Interviewer: This site on a DUF5011 domain-containing protein asks a minibinder to satisfy the backbone hydrogen bonds of an exposed strand while fitting the aromatic, aliphatic and charged side chains around it.

The target is: MKKFILLLALSLWLTGCSSSVELQKHTFTYELGADVYGNPKLYIKNADKYNTDKMEVVPQSKGIYKEKNRFVNKGKDYLVCGTYDFTLVDGSTKIPFKIKIKDTQAPLVNNSPTEITCTVGQEPDYQTAFDASDLSGVNYESDVDTSTTGTKSTTVRIYDRFGNSVEKKVNIVVQ

The starting binder is: MADPELEVIDRKGELVKRIKLRNKTEDQLEQLLVKYAQKYPGYMVRLTNRNTGRVRIIRLIFDD

Co-folded model of the target and the binder:
């Protein structure tokens, strides 16, 4: 009789009294260069309903280091592009998930001149003019004709190796 | 004496919100970053501290 009562009480505890934490999804994608924080509230569903102080986000893939509550690769201030295995730990509960790093952003353009001067027969020095930066590299493309003198309006495509691009209108003064 | 500044930037690169933050600990600043990243899914949330040069960014993107 006492064993039966204990089993009923335990069954009630297991079936209705405990809220399990759930992830919002099983893969989270970050932009390359963004901080990847180990804060559980980023990953769990209805995060405001939980006390996350005893939860932990644990990397499972090799080459991940935790610095200032964020994850990086050795010798870098970010995670490189790829897919990484993680576990959300809440006591004895361990929930696997993935973090993916992708580059979807066009190069950051630090300067937007209205005109660039170049010598006839030369390509404009777009890197000096625009001072663009991207962790995936920066390339410039235009179809401006510099074989003759004059002021020529063009659109410069500024892009990285993944094809993320931004366009800038500029006048080329060919002298 | 520039206060840390939190910015919310949409998927097209447009500034949605800018907030100056005063008298916040590092933990409070992280909690605010996380709060705004949850409120604006898929947006970039950037915290800039001009006194230290420190920039913190959460950019969660959605794929299929």
């Amino acid at each position: 009789m006492k064993k039966f009562i204990l089993l009923l009480a335990l069954s009630l505890w297991l079936t209705g009294c405990s809220s399990s934490v759930e992830l919002q999804k099983h893969t989270f994608t970050y932009e390359l260069g963004a901080d990847v924080y180990g804060n559980p509230k980023l990953y769990i569903k209805n995060a405001d309903k939980y006390n996350t102080d005893k939860m932990e986000v644990v990397p499972q893939s090799k080459g991940i280091y935790k610095e200032k509550n964020r994850f990086v690769n050795k010798g870098k201030d970010y995670l490189v592009c790829g897919t990484y295995d993680f576990t959300l730990v809440d006591g004895s509960t361990k929930i696997p998930f993935k973090i993916k790093i992708k580059d979807t952003q066009a190069p950051l353009v630090n300067n937007s001149p209205t005109e660039i001067t170049c010598t006839v027969g030369q390509e404009p020095d777009y890197q000096t003019a625009f001072d663009a930066s991207d962790l995936s590299g920066v390339n410039y493309e235009s179809d401006v004709d510099t074989s003759t003198t004059g002021t020529k309006s063009t659109t410069v495509r500024i892009y990285d190796r993944f094809g993320n691009s931004v366009e800038k209108k500029v006048n080329i003064v060919v002298q | 004496m520039a206060d840390p500044e939190l910015e919310v930037i949409d998927r097209k690169g447009e500034l949605v919100k800018r907030i100056k933050l005063r008298n916040k600990t590092e933990d409070q600043l992280e909690q605010l970053l996380v709060k705004y990243a949850q409120k604006y899914p898929g947006y970039m949330v950037r915290l800039t501290n001009r006194n230290t040069g420190r920039v913190r960014i959460i950019r969660l993107i959605f794929d299929d």

How do they meet?

Designer: Every structure and binding effect here, however plausible, is computed rather than measured. Binder strand 4 pairs with the backbone of target T29, E31 and D35, while binder helix 1 rests against target Y37, N39, K41, L42 and N69. Each mutant is compared with its parent, the best design so far.

Interviewer: Should I expect L60→V to boost binding?

Designer: No, expect a steep decline. Binder L60, on strand 4, lies against target Y30, and with valine no reliable complex emerges. Valine is one carbon smaller and may not reach far enough. Leucine stays.

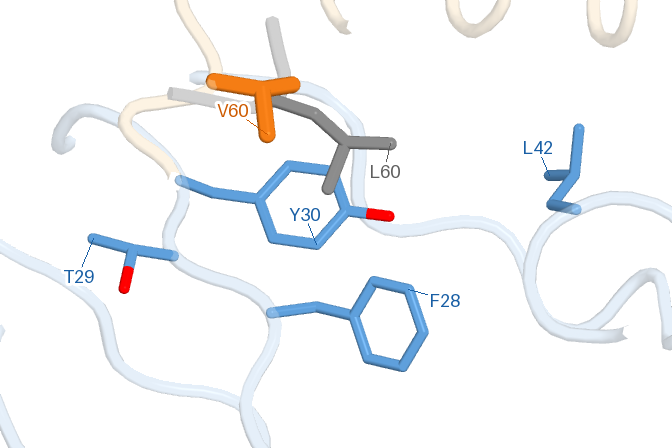
L60→V near target F28, Y30 and L42, with the old side chain gray, the new one orange and target residues blue. The close-ups each come from a single predicted structure, whose polar contacts are dashed; the text goes by what most predictions agree on, which may be fewer bonds.

Interviewer: What happens to affinity when E30→D is introduced?

Designer: Predicted affinity falls sharply. Binder E30, on helix 1, touches target Y37 and hydrogen-bonds to target N69, whereas the mutant has no convincing placement. Aspartate keeps the charge, so length probably matters. The parent stands.

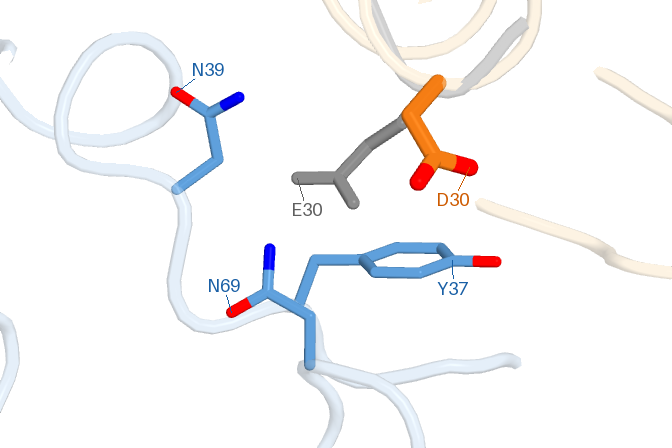
E30→D laid onto the parent's pose, beside target Y37, N39 and N69.

Interviewer: After R56→W/I57→F, does binding go down?

Designer: No, it is predicted to go up. On strand 4, binder R56 only grazes target D35 and Y37, while tryptophan settles against D35. Binder F57 keeps the backbone bonds to target D35 and adds packing on target G33 and A34, small residues that plausibly leave room for a ring. Either mutation could be responsible, and both carry forward.

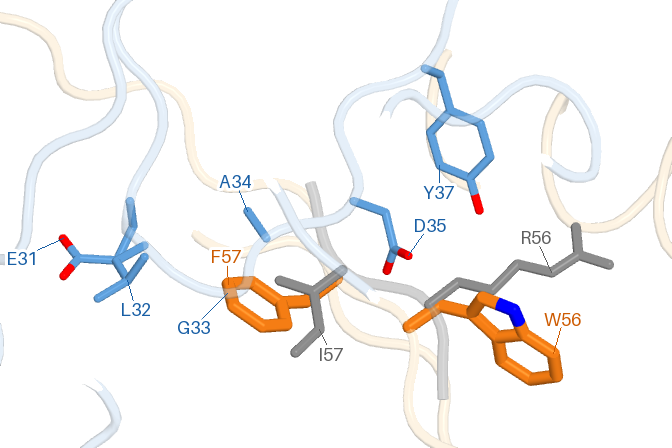
R56→W/I57→F with target G33, A34, D35 and Y37.

Interviewer: Could E26→K/F57→W weaken the interaction?

Designer: Yes, severe weakening is predicted, with no dependable binding mode. Binder E26, on helix 1, forms a salt bridge with target K68, which lysine would presumably repel. Tryptophan may also be too bulky beside target G33 and A34. The effects cannot be separated, and neither mutation is kept.

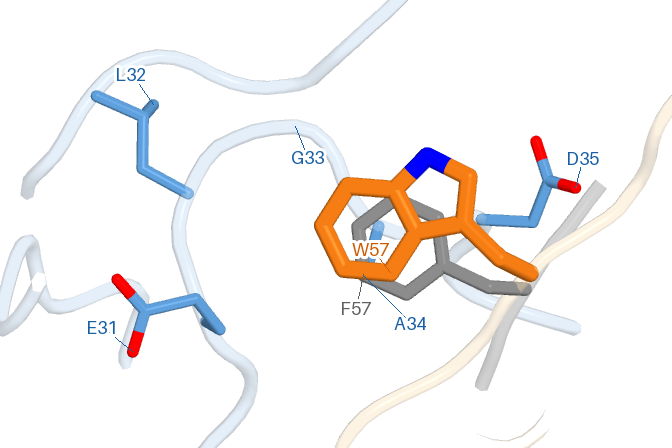
F57→W with the target stretch from E31 to D35.

Interviewer: Is E26→N/I58→V predicted to be the better binder?

Designer: No, predicted far worse, and its position on the target is uncertain. Neutral asparagine cannot keep the salt bridge to target K68, and valine trims the strand residue that leans on target Y37. Either loss might suffice, and the parent remains.

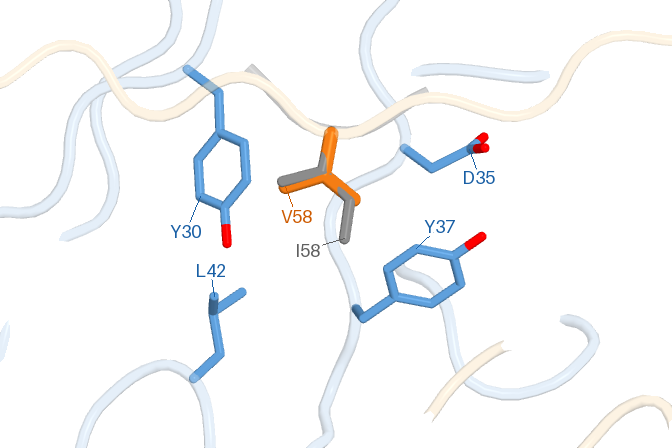
I58→V among target Y30, D35, Y37 and L42.

Interviewer: Where does D64→Y land relative to the parent?

Designer: Below it in predicted binding, so it is dropped. Binder D64, in the terminal loop, only brushes target K25, T27 and T29, and tyrosine finds no lasting partner. These contacts do not explain the decline.

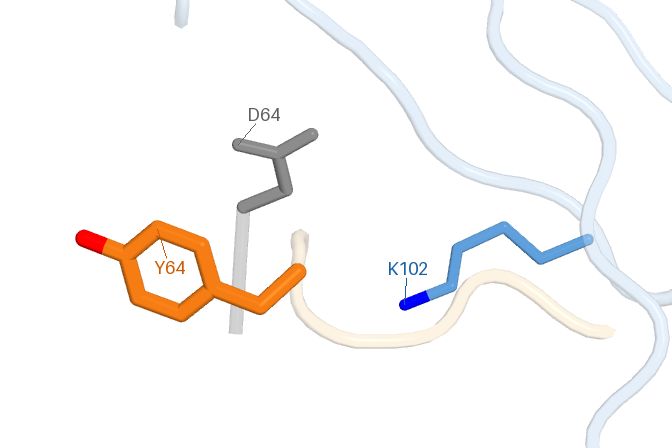
D64→Y near target K102, with the parent laid onto the mutant's pose.

Interviewer: Should I expect R59→H to improve binding?

Designer: Yes, a boost is predicted, and H59 joins the parent. Both residues at this strand position pack against target E31 and pair with its backbone, so the contacts leave the gain unexplained.

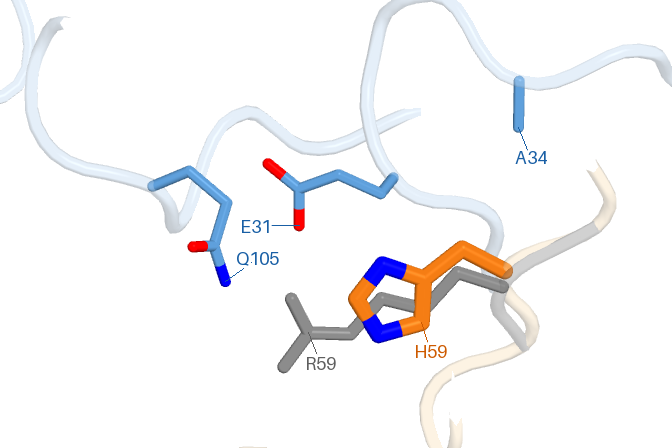
R59→H beside target E31, A34 and Q105.

Interviewer: What happens to affinity with E30→D/I61→Y?

Designer: Computed affinity falls. On strand 4, binder Y61 keeps isoleucine's contacts with target T29, adds packing on target Y30, E31 and K102, and hydrogen-bonds to E31. Binder D30, however, trades glutamate's packing and its bonds to target N39 and N69 for a bond to target Y37. Neighbouring contacts shift too. Given the earlier aspartate mutant, D30 is the likelier cause, but tyrosine's own effect is unknown. Neither is retained.

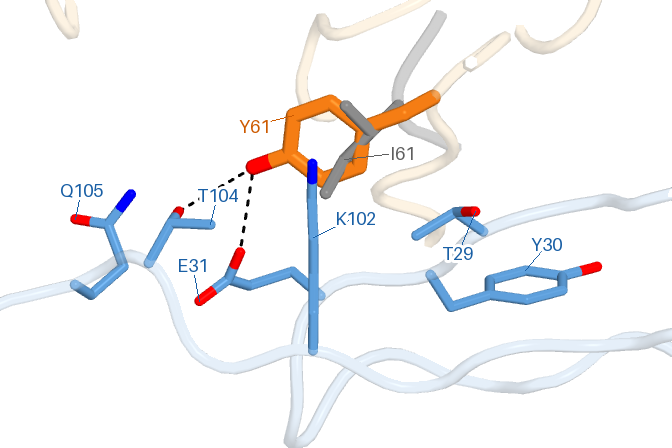
I61→Y with target T29, Y30, E31 and K102.

Interviewer: Does binding drop after L60→I?

Designer: No, modelled binding rises, making this the new parent. Binder I60 keeps leucine's contact with target Y30 and also reaches target F28. The two side chains are isomers, so isoleucine's shape apparently suits this aromatic patch. Valine branches the same way, which suggests that its trouble is size.

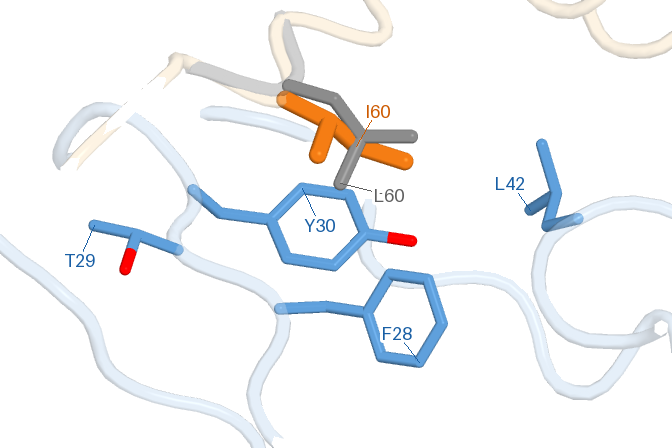
L60→I beside target F28, T29, Y30 and L42.

Interviewer: Could L33→Y/A37→S weaken the interaction?

Designer: Yes, it is expected to weaken greatly, leaving no trustworthy pose. On helix 1, binder L33 rests on target Y37, and binder A37 skims target L42. Extra bulk or new hydroxyl groups may be poorly tolerated against these largely nonpolar surfaces. The parent is unchanged.

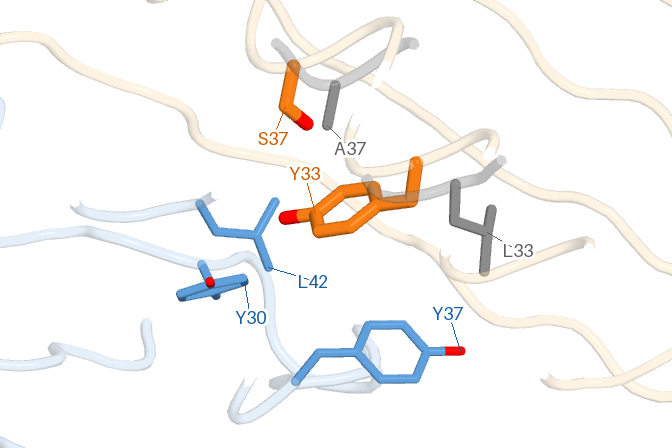
L33→Y/A37→S with target Y30, Y37 and L42.

Interviewer: Is L33→F/Q38→N predicted to bind better?

Designer: No, predicted worse, and it is set aside. Binder F33 still meets target Y37. Further along the helix, N38 keeps glutamine's bond to the backbone of target K41 and adds one to target Q24, but stops packing on K41. Despite gains elsewhere, binder E30 loses its packing on target Y37 and its hold on target N69, which may be the main cost.

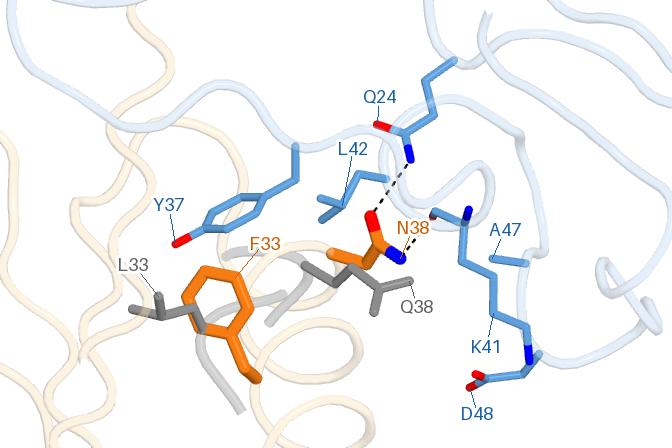
L33→F/Q38→N with target Q24, Y37, K41 and L42.

Interviewer: Where does F57→V/I58→Y land against the parent?

Designer: Far below it in the predictions, without a credible docked arrangement. Valine removes the ring covering target G33 and A34, while tyrosine may crowd target Y37 and L42, where binder I58 fits. Neither goes forward.

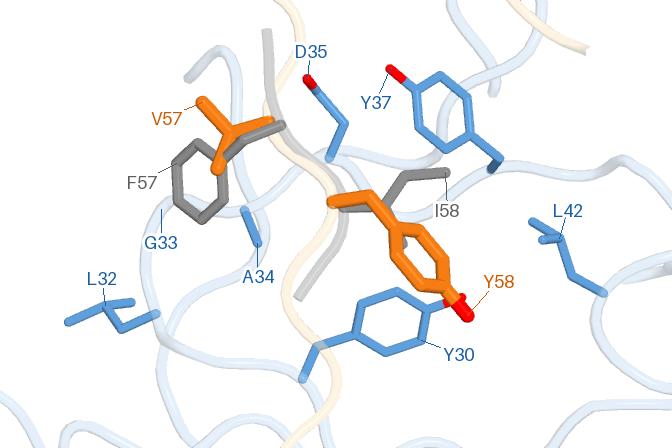
F57→V/I58→Y with target G33, A34, Y37 and L42.

Interviewer: Should I expect E30→Y/V34→G to boost binding?

Designer: No, expect a large decline. Binder Y30 still lies against target Y37 and N69 and bonds to the N69 backbone, but the bond to target N39 disappears. Glycine removes binder V34's packing on target N39 and L42 and may loosen the helix. Binder L33, I58 and I60 also lose contacts, although Q38 and I61 gain some. The parent stays.

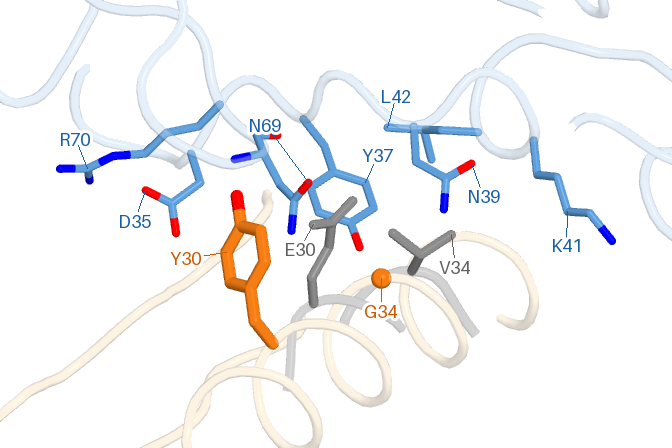
E30→Y/V34→G with target Y37, N39, L42 and N69.

Interviewer: What does F62→E do to affinity?

Designer: Predicted affinity holds about steady, and the parent keeps F62. This loop residue hardly reaches target K25, and glutamate makes no persistent contact. Binder D63 loses its salt bridge to target K100 and its packing on target K102, suggesting that these contribute little.

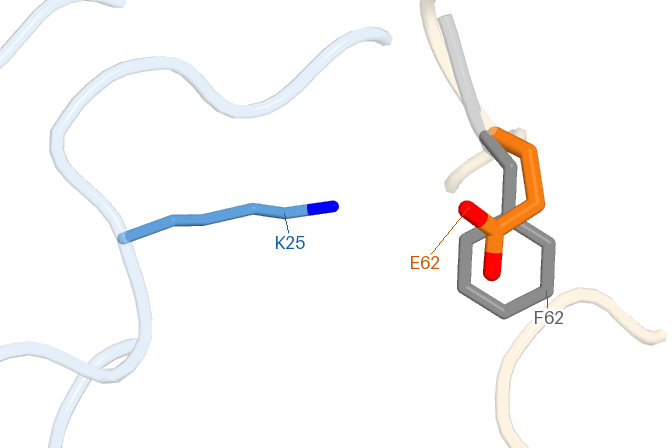
F62→E near target K25.

Interviewer: After E30→H/A37→I, does binding go down?

Designer: Yes, predicted binding drops steeply, and no well-defined complex remains. Histidine may fail to reproduce binder E30's bonds to target N39 and N69, and isoleucine may not fit alanine's space near target L42. Both are discarded.

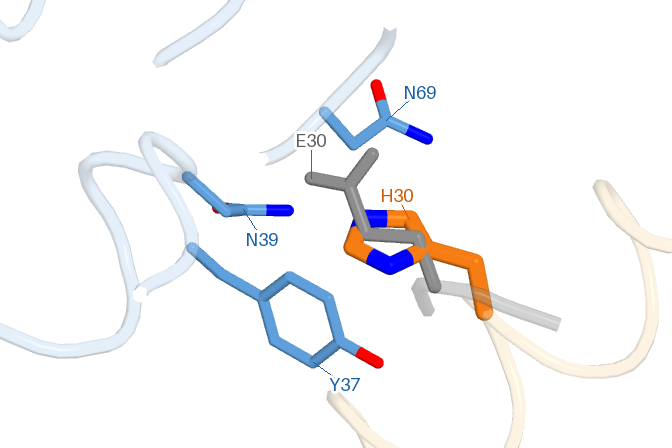
E30→H beside target Y37, N39 and N69.

Interviewer: Could Q38→V/H59→W weaken the interaction?

Designer: Unlikely; it is predicted to strengthen it. Binder V38 gives up glutamine's contacts with target K41 for a nonpolar one with target L42. Binder W59 preserves the pairing and packing with target E31, and its larger ring extends to target Q105. Either change could help, and both enter the parent.

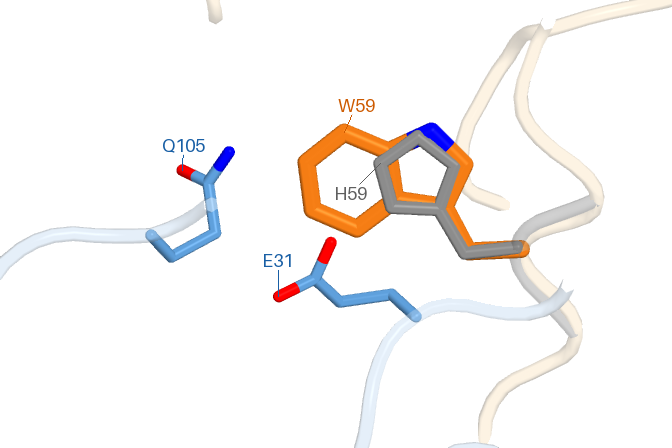
H59→W with target E31 and Q105.

Interviewer: Is W59→R predicted to be the better binder?

Designer: No, predicted worse, so tryptophan stays. Arginine maintains the contacts with target E31 but loses target Q105. Broad packing seems more useful here than a positive charge, even beside a glutamate. This isolates tryptophan's advantage over arginine, though it leaves binder V38's contribution open.

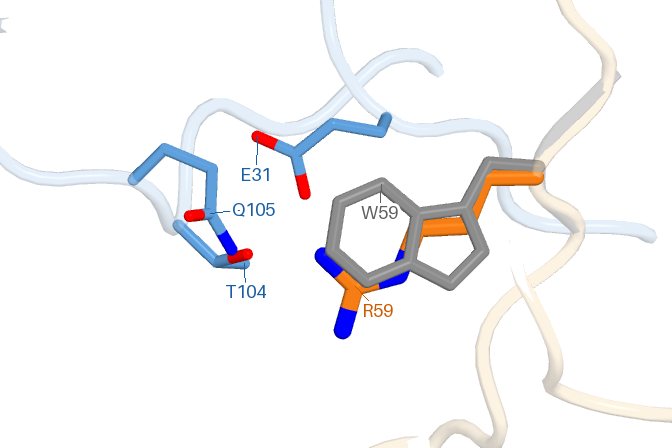
W59→R with target E31, T104 and Q105.

Interviewer: Which design comes out best overall?

Designer: The one carrying Q38→V/R56→W/I57→F/R59→W/L60→I. It is predicted to bind far better than the start, with a confidently modelled interface.

Its sequence is: MADPELEVIDRKGELVKRIKLRNKTEDQLEQLLVKYAVKYPGYMVRLTNRNTGRVWFIWIIFDD

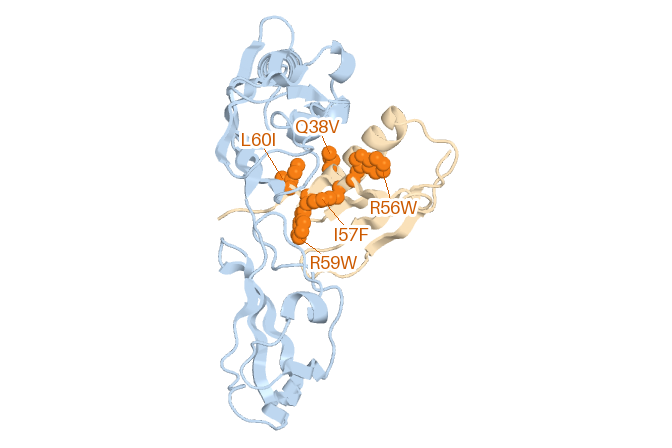
The whole final complex, with the target pale blue, the binder pale orange and side chains that differ from the start as orange spheres.

Interviewer: What does this target want from a binder?

Designer: The predictions favor a strand whose positions 57, 59 and 61 pair with the backbone of target D35, E31 and T29. Along it, they favor tryptophan at 59, spanning target E31 and Q105, and isoleucine at 60, against target F28 and Y30. Aromatic W56 and F57 are supported as a pair, covering target G33 to D35, and I58 stays against target Y37 and L42.

On the binder helix, they favor glutamate at 30, long enough to bond to target N39 and N69. The best design also has aliphatic L33, V34 and V38 over target Y37 and L42, a small A37, and acidic E26 facing target K68, although evidence for these comes only from paired mutations.

The predictions argue against shortening binder position 30 or 60, or returning arginine to 59. Combinations that remove the charge at 26, put a ring at 33 or glycine at 34, enlarge 37, or resize F57 or I58 also fare poorly. In the binder's tail, glutamate at 62 brings no predicted gain, and tyrosine at 64 is best avoided.